Mutating an antibody Fv against a Bacillus AbrB/MazE/SpoVT family protein

The target is an AbrB/MazE/SpoVT family DNA-binding domain-containing protein from Bacillus.

Target sequence: MTIIKKIDKNGQITIPKDMLRELNFKDGLFVSVYRRQHLIIIEQKVNDAVSQCVLRNGRVSVPVELRYLLKIDNFTRLEVNVCLSTQKVFIKPLLQ

Starting Fv, numbered sequentially along each chain: VH: QVQLQESGPGLVAPSQSLSITCTVSGFSLSDVVLNWVRQPPGKGLEWLGMIAPRGKAYYNSALKSRLSISKDNSKSQVFLKMNSLHTDDTARYYCARHNRSSTFYWGQGTTLTVSS VL: DIVLTQSPASLSASVGETVTITCRASGNNFIEIAWYQQKQGKSPQLLVYSNSKTADGVPSRFSGSGSGTQYSLKINSLQPEDFGSYYCQHTLSDFSTFGGGTKLEIK

In silico complex, binder last:
Amino acid sequence: MTIIKKIDKNGQITIPKDMLRELNFKDGLFVSVYRRQHLIIIEQKVNDAVSQCVLRNGRVSVPVELRYLLKIDNFTRLEVNVCLSTQKVFIKPLLQ
Amino acid sequence: QVQLQESGPGLVAPSQSLSITCTVSGFSLSDVVLNWVRQPPGKGLEWLGMIAPRGKAYYNSALKSRLSISKDNSKSQVFLKMNSLHTDDTARYYCARHNRSSTFYWGQGTTLTVSS
Amino acid sequence: DIVLTQSPASLSASVGETVTITCRASGNNFIEIAWYQQKQGKSPQLLVYSNSKTADGVPSRFSGSGSGTQYSLKINSLQPEDFGSYYCQHTLSDFSTFGGGTKLEIK
């Protein structure tokens, strides 16, 4: 089931606790946050090829570059889902 | 070294129940999702279900009423149970995991024949 | 649930040819496509994941592409070892499905 979120004033998105538990993503995890077409992908960092971010208190910073490219502000609704098998979080900005 | 090995009864009569075990090594079942897939002779792949690291199982909606997936992390085993078998359930049954680093591991599969 | 329609169901081609296999999804929300090769009597092997990323150890002649509801696996300069069946797969949080498969025969 998809969940709707927004970027907070600090440029962070809160990932639902149930999604984090099913992914087994723990506090302090280093993550890669990158764009695929119109989606933002978050996954456990496996190399240095993408932006380095930390999952802390259920939150992940969304890089400014991605927010500008996808036209995301504090009012933009973001659809959040996961792929458990590939252990990825998918974020889709909802256009209005 | 990552390994997955399926084991099952081989031959089962219709209306009986199937129990197949996937034994894994080289990783912890508490860290990954494990999938069950089957392939009838000469036909394509069919996803049966999966079990998440925390033990919640998810099923193919068409088969959900007959399937049960469970695991024992301490024994490194995942179990597939299917009730009310039909001859159409004759297939090779695989367990498989996806690796976030793009490596995918399948077992060799085990053949189930449902015949009187 | 997403249904994957894979085409063609079978294909014959000569060594050195380029072939394309397609996979159409019934919806376009959160599409995560993988492609597998299965040789006769063997387990499936991952070729492409995340729509277009080539798996480790897979020859560069294999490539995945697509967007929206249309996804493709392209095999450049076919080799004799490319004979077999090919499947696309979609996975989401509580669900997965496979395309119907494409049998590739080498002339």
């Amino acid at each position: 089931m998809t969940i709707i979120k927004k970027i907070d004033k600090n440029g962070q998105i809160t990932i639902p606790k149930d999604m984090l538990r099913e992914l087994n993503f723990k506090d302090g995890l280093f993550v890669s946050v990158y764009r695929r077409q119109h989606l933002i992908i978050i996954e456990q960092k496996v190399n240095d090829a993408v932006s380095q971010c930390v999952l802390r208190n259920g939150r992940v910073s969304v890089p400014v570059e991605l927010r500008y490219l996808l036209k995301i502000d504090n009012f933009t609704r973001l659809e959040v889902n996961v792929c458990l098998s590939t252990q990825k979080v998918f974020i889709k900005p909802l256009l209005q | 070294q990552v390994q997955l090995q399926e084991s099952g009864p081989g031959l089962v009569a219709p209306s009986q129940s199937l129990s197949i075990t996937c034994t894994v090594s080289g990783f912890s079942l508490s860290d990954v999702v494990l999938n069950w897939v089957r392939q009838p002779p000469g036909k394509g792949l069919e996803w049966l279900g999966m079990i998440a690291p925390r033990g919640k199982a998810y099923y193919n909606s068409a088969l959900k009423s007959r399937l049960s997936i469970s695991k024992d992390n301490s024994k490194s085993q995942v179990f597939l149970k299917m009730n009310s078998l039909h001859t159409d359930d004759t297939a090779r049954y695989y367990c498989a995991r996806h690796n976030r680093s793009s490596t995918f591991y399948w077992g060799q599969g085990t053949t189930l024949t449902v015949s009187s | 649930d997403i249904v994957l329609t894979q085409s063609p169901a079978s294909l014959s081609a000569s060594v050195g040819e380029t072939v394309t296999i397609t996979c159409r999804a019934s919806g376009n929300n959160f599409i995560e496509i993988a492609w597998y090769q299965q040789k006769q009597g063997k387990s499936p092997q991952l070729l492409v994941y995340s729509n277009s990323k080539t798996a480790d150890g897979v020859p560069s002649r294999f490539s995945g592409s697509g967007s929206g509801t249309q996804y493709s696996l392209k095999i450049n300069s076919l080799q004799p070892e490319d004979f077999g069946s090919y499947y696309c797969q979609h996975t989401l949080s509580d669900f997965s499905t496979f395309g119907g498969g494409t049998k590739l025969e080498i002339k």

All structures and binding outcomes here are computed predictions, not measurements.

1. The first mutation is VH Arg54 to Val, in CDR-H2, where the arginine lies against target Arg21 despite their shared charge. The predicted effect on binding is negative, so the starting design remains the current lead. The variant has no reliable modelled placement, which leaves the cause open, but removing a like-charge pair is evidently not enough to help.

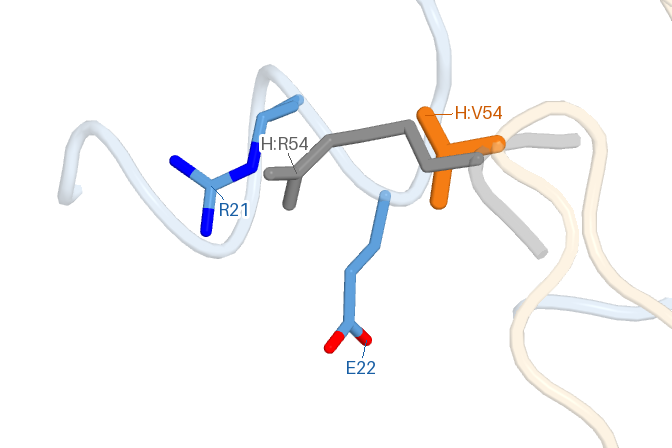
VH Arg54 to Val beside target Arg21 and Glu22, with the old side chain gray, the new one orange and target residues blue. Each close-up shows one of several predicted models, with close polar atoms joined by dashes; some don't hold up in repeat predictions, and the text doesn't count them.

2. Next come VH Asp31 to Tyr, VL Leu92 to Thr and VL Ser93 to Gly. Asp31 grazes target Asn24 and Gln87, Leu92 grazes target Asn81 and Val82, and Ser93 rests on Val82 with a backbone-to-backbone hydrogen bond. With these mutations, the binder is expected to bind far less tightly. No trustworthy complex emerges. Glycine may make that stretch of CDR-L3 too flexible, but none of the mutations is tested alone.

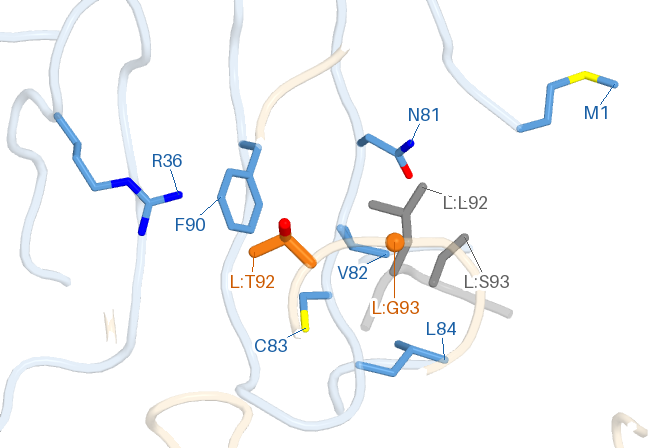
VL Ser93 to Gly and Leu92 to Thr, with target residues including Asn81, Val82, Cys83 and Leu84.

3. VH Val33 to Glu changes a CDR-H1 residue that sits against target Leu84 and Ser85. By the model's reckoning, this variant is a much weaker binder than the current lead. Its placement is uncertain, but a plausible reason is that a carboxylate pressed against leucine gives up water without gaining a charged partner.

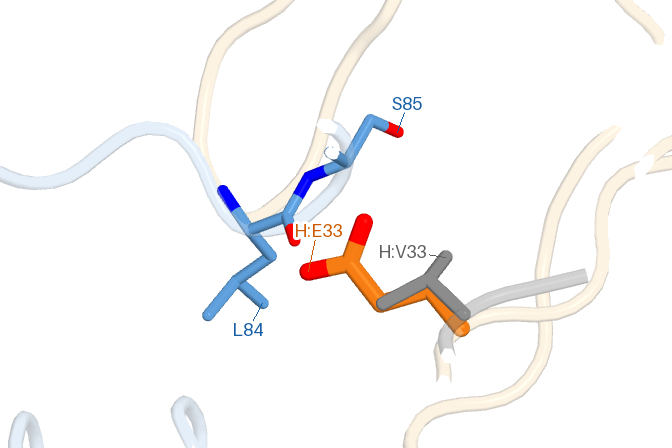
VH Val33 to Glu, with target Leu84 and Ser85.

4. This variant combines VH Asn35 to Trp, Pro53 to Ile and Asn99 to Lys. Asn35 just reaches target Ser85, Pro53 brushes target Glu22, and Asn99 has no stable contact. Engineered into the current lead, the mutations greatly tighten predicted binding, and all are carried forward. Trp35 lies against Ser85 and hydrogen-bonds to it, Ile53 skims target Glu22, Leu23, Asn24 and Gln87, and Lys99 makes no lasting contact. VH Ser101 gains a hydrogen bond to target Lys88, while VH Ser30 loses its bond to Asn24. The variant cannot tell us which mutation deserves the credit.

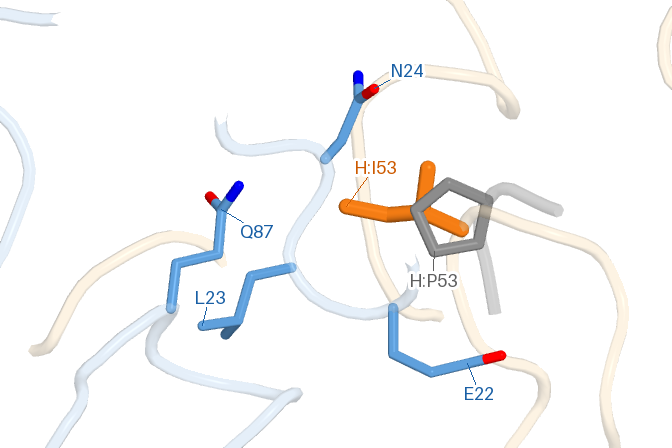
VH Pro53 to Ile, with target Glu22, Leu23, Asn24 and Gln87.

5. VH Arg100 to Gly strips a CDR-H3 side chain that now only brushes target Gln44, Val46, Ser85 and Thr86. Predicted binding after the mutation remains comparable, and the lead is unchanged. Glycine keeps just a faint contact with Thr86, suggesting that the arginine contributes little here.

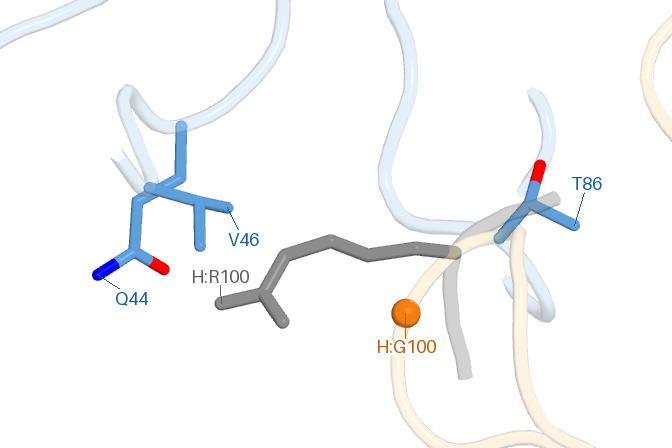
VH Arg100 to Gly, with target Gln44, Val46 and Thr86.

6. VH Trp35 to Asn and Lys99 to Asn, both reversions, come together with VL Ile31 to Val. Of the old residues, only Trp35 steadily engages the target, at Ser85. The predicted effect on binding is negative. Asn35 and Val31 make only glancing contacts, with target Ser85 and Gln37 respectively. Target Lys88 loses both its hydrogen bond from VH Ser101 and its salt bridge from VL Glu32. That may explain the drop, though it cannot be pinned on any one mutation.

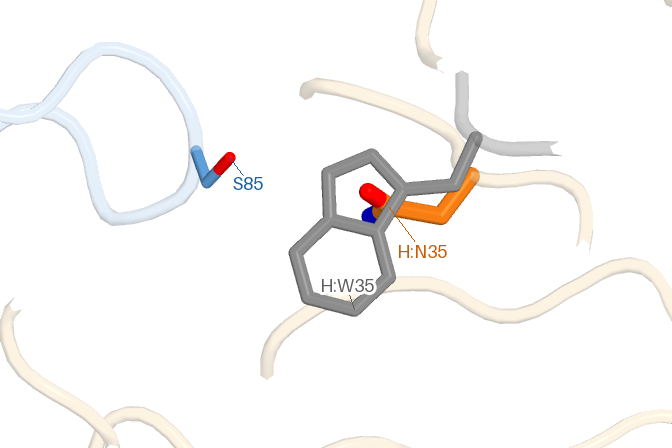
VH Trp35 to Asn, with target Ser85.

7. Here the mutations are VH Tyr58 to Val, VL Asn28 to Phe and VL Ser50 to Arg. Tyr58 leans on target Leu84, Asn28 is at the fringe of target Lys92, and Ser50 lightly meets target Arg36 and Lys88. The binder is expected to bind about as tightly with them, so they are not kept. The binding pose shifts, and Arg50 forms salt bridges with target Glu43 and Asp48, hydrogen-bonds to target Ser32 and Arg36, and lies along target Tyr34. Val58 and Phe28 hold nothing steadily, and packing is lost at Leu84 and Lys92, so gains and losses may cancel.

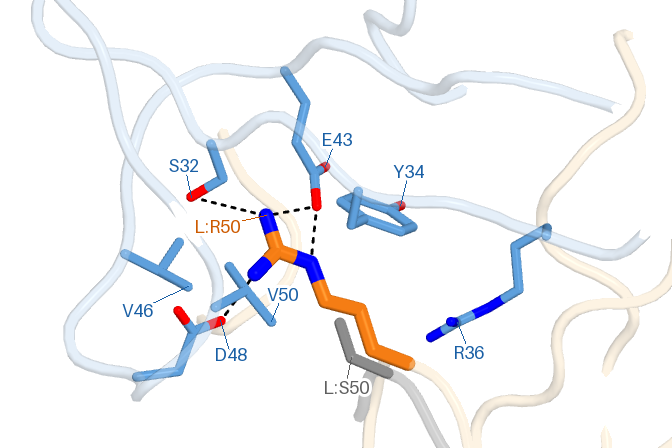
VL Ser50 to Arg, with target residues including Ser32, Tyr34, Arg36, Glu43 and Asp48.

8. VH Ser30 to Thr adds a methyl group to a CDR-H1 residue with no steady target contact in the current lead. By the model's reckoning, the variant is about as good a binder, and the lead stands. Threonine also stays clear of the target, which probably explains the tolerance. New CDR-H3 contacts with target Thr86 and Gln87 bring no evident benefit.

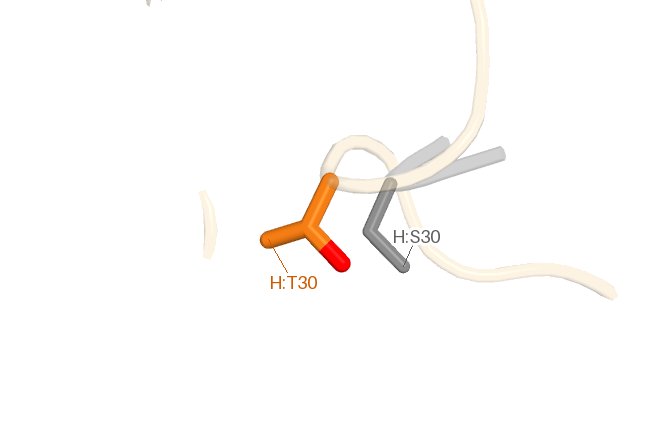
VH Ser30 to Thr, with no target residue near enough to draw.

9. VL Asp94 to Thr replaces a CDR-L3 residue that rests on target Cys83 and Leu84 and hydrogen-bonds to the Leu84 backbone and to Ser85. Engineered into the current lead, the mutation tightens predicted binding and is kept. Thr94 only grazes Leu84, but VL Ser93 gains a backbone-to-backbone hydrogen bond with that residue, and VL Leu92 settles against target Asn81. Removing a charge from this uncharged patch may let the loop pair better with the target backbone, outweighing the lost bonds.

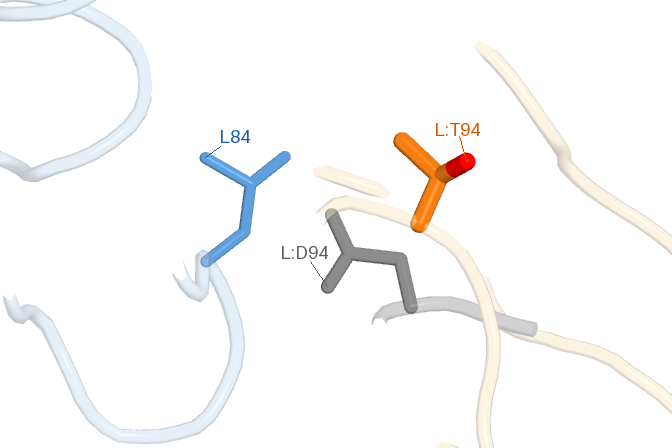
VL Asp94 to Thr, with target Leu84.

10. VH Arg54 to Ala shortens a residue that now lies against target Arg21 and Glu22, with a backbone hydrogen bond to the latter. Predicted binding remains comparable, and the lead keeps its arginine. Alanine makes only slight contact with either residue, so the long side chain seems dispensable. The earlier loss with valine may reflect its branched shape or the different background.

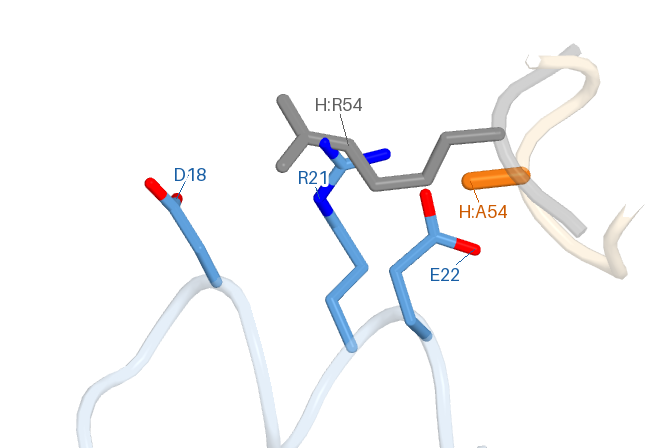
VH Arg54 to Ala, with target Asp18, Arg21 and Glu22.

11. VL Lys53 to Leu removes a charge from CDR-L2, where the lysine just reaches target Tyr34. The predicted effect on binding is neutral, and the mutation is not adopted. Leucine finds no stable partner, as you might expect at the rim of an interface.

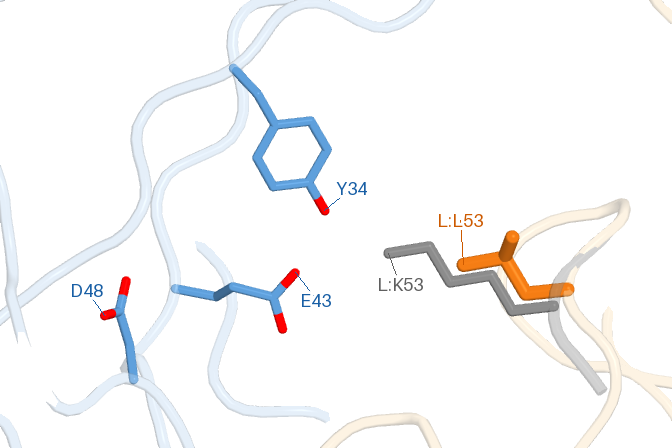
VL Lys53 to Leu, with target Tyr34, Glu43 and Asp48.

12. This variant carries VH Trp35 to Thr, VH His98 to Tyr and VL Ser93 to Met. Trp35 bonds to target Ser85, His98 rests on target Ser85 and Thr86, and Ser93 hydrogen-bonds to the backbone of target Met1, Val82 and Leu84. With these mutations, the binder is expected to bind much less tightly. Thr35 loses touch with the target, Tyr98 keeps only Ser85, and Met93 lies against Val82 and Leu84 without the hydrogen bonds. Losing those bonds is a plausible cause, but the VH changes could matter as much.

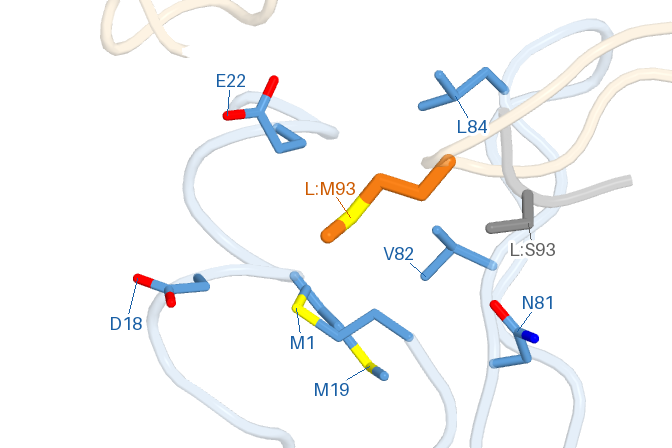
VL Ser93 to Met, with target residues including Met1, Asn81, Val82 and Leu84.

13. VH Ser101 to Gly removes a CDR-H3 side chain from a position that contacts target Thr86 and hydrogen-bonds to target Lys88. By the model's reckoning, the variant is a weaker binder than the current lead. Glycine maintains neither contact. A small hydroxyl group probably suits this spot because it can accept a hydrogen bond from lysine without crowding the threonine.

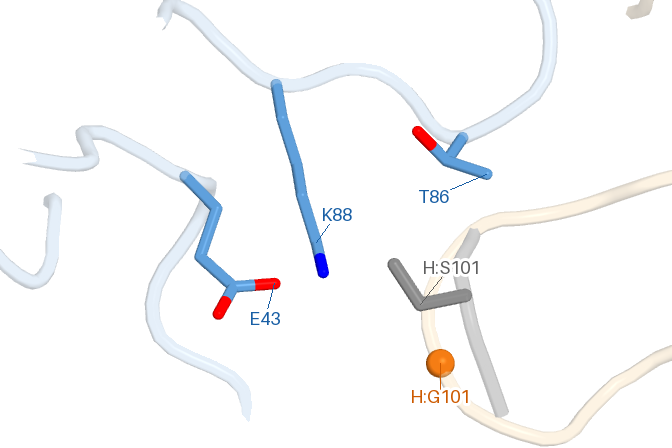
VH Ser101 to Gly, with target Glu43, Thr86 and Lys88.

14. VL Lys53 to Arg keeps the positive charge at the position bordering target Tyr34. Engineered into the current lead, the mutation preserves predicted binding, and the lead stays as it is. Arginine forms a salt bridge with target Glu43 but also approaches the like charge of target Lys88. These may offset each other or, given the leucine result, the position may simply matter little.

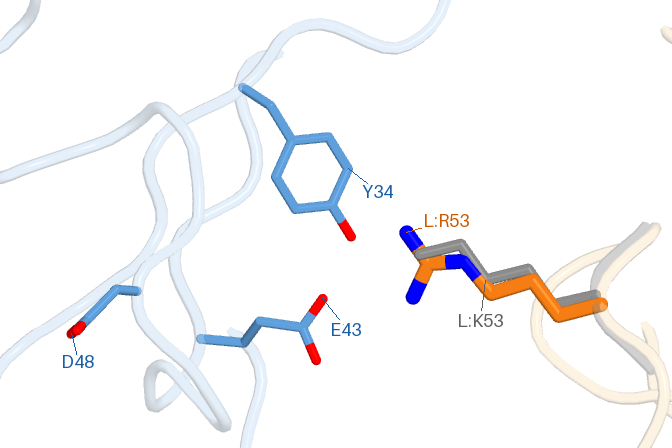
VL Lys53 to Arg, with target Tyr34, Glu43 and Asp48.

15. VH Trp35 to Asn is now tried alone, replacing the ring that lies against target Ser85 and hydrogen-bonds to it. Predicted binding improves, and this variant becomes the current lead. Asn35 retains a hydrogen bond to Ser85, and VH His98 gains one, perhaps because the smaller amide leaves room. The loss in variant 6 may therefore stem from its other mutations, or from VL Asp94 still being present then.

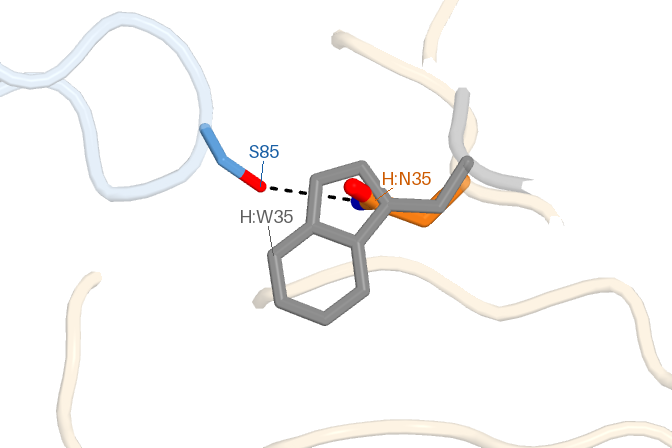
VH Trp35 to Asn, with target Ser85.

16. VL Ile31 to Trp enlarges a CDR-L1 residue that makes light contact with target Arg36. The predicted effect on binding is strongly negative. Trp31 makes a backbone hydrogen bond to Arg36 and presses against target Leu39, Asn81 and Phe90, a surface VL Phe30 already uses. Meanwhile VH Arg54 loses a salt bridge with target Asp18, and VH His98 its bond to target Ser85. The bulky ring probably disturbs how the whole Fv sits.

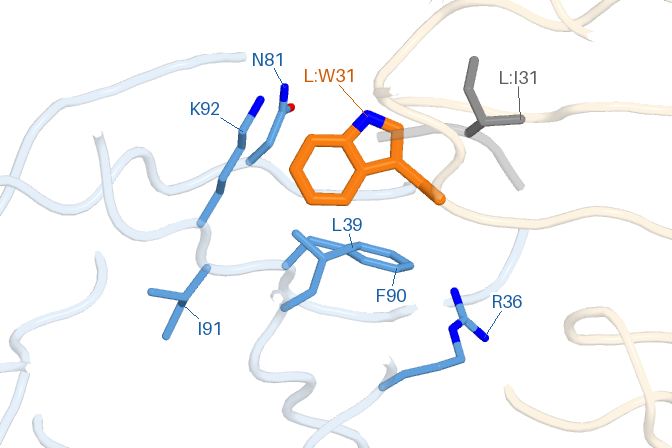
VL Ile31 to Trp, with target residues including Arg36, Leu39, Asn81 and Phe90.

17. VL Phe30 to Asn replaces the CDR-L1 ring that lies across target Leu39, Glu79, Asn81, Phe90 and Lys92. With this mutation, the binder is expected to bind far less tightly. Asparagine reaches only Leu39, and VH bonds to target Asp18, Glu22 and Ser85 disappear too. A small polar amide presumably cannot cover this partly hydrophobic surface, where the ring seems to anchor the Fv.

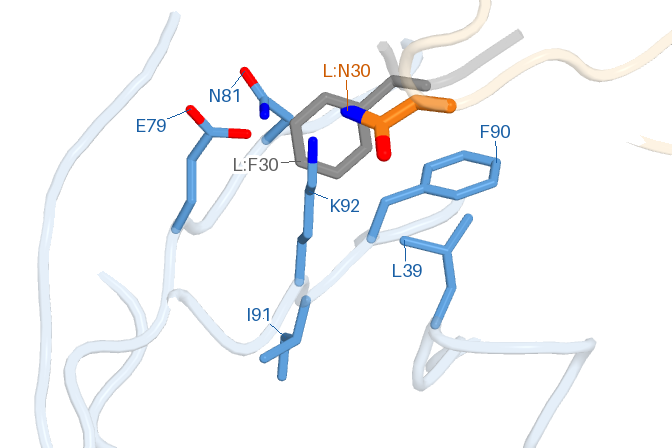
VL Phe30 to Asn, with target residues including Leu39, Glu79, Asn81, Phe90 and Lys92.

The best design overall is variant 15, which differs from the start by VH Pro53 to Ile, VH Asn99 to Lys and VL Asp94 to Thr. It is predicted to bind far better than the start, with a confidently modelled interface.

Final sequence: VH: QVQLQESGPGLVAPSQSLSITCTVSGFSLSDVVLNWVRQPPGKGLEWLGMIAIRGKAYYNSALKSRLSISKDNSKSQVFLKMNSLHTDDTARYYCARHKRSSTFYWGQGTTLTVSS VL: DIVLTQSPASLSASVGETVTITCRASGNNFIEIAWYQQKQGKSPQLLVYSNSKTADGVPSRFSGSGSGTQYSLKINSLQPEDFGSYYCQHTLSTFSTFGGGTKLEIK

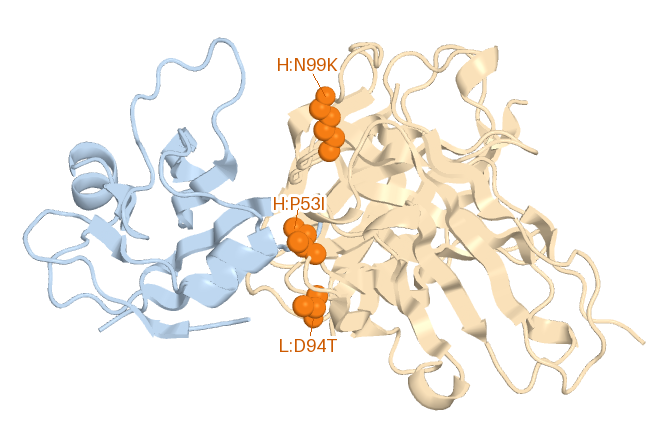
The final complex, with the target pale blue, the binder pale orange and side chains that differ from the start as orange spheres.

The predictions favor a binder that covers target Leu39 and Phe90 and follows the target from Asn81 to Lys88. That means an aromatic ring at VL 30, with a modest residue such as isoleucine beside it at VL 31. In CDR-L3, they favor serine at VL 93, pairing with the target backbone, and uncharged threonine at VL 94. Around target Leu84 to Thr86, the preferred design offers nonpolar VH Val33 and hydrogen bonds from VH Asn35 and His98. Target Lys88 is met by the hydroxyl of VH Ser101 and by acidic VL Glu32, which also pairs with target Arg36 but is never varied. VH Ile53 and Lys99 are worth keeping together, since their separate contributions are unresolved.

The predictions disfavor acidic side chains facing target Leu84 and Ser85, tryptophan at VL 31, valine at VH 54, and removing the VL 30 ring or the VH 101 hydroxyl. VH 30, VH 100 and VL 53 tolerate the changes tried, and added salt bridges to target Glu43 bring no net predicted gain.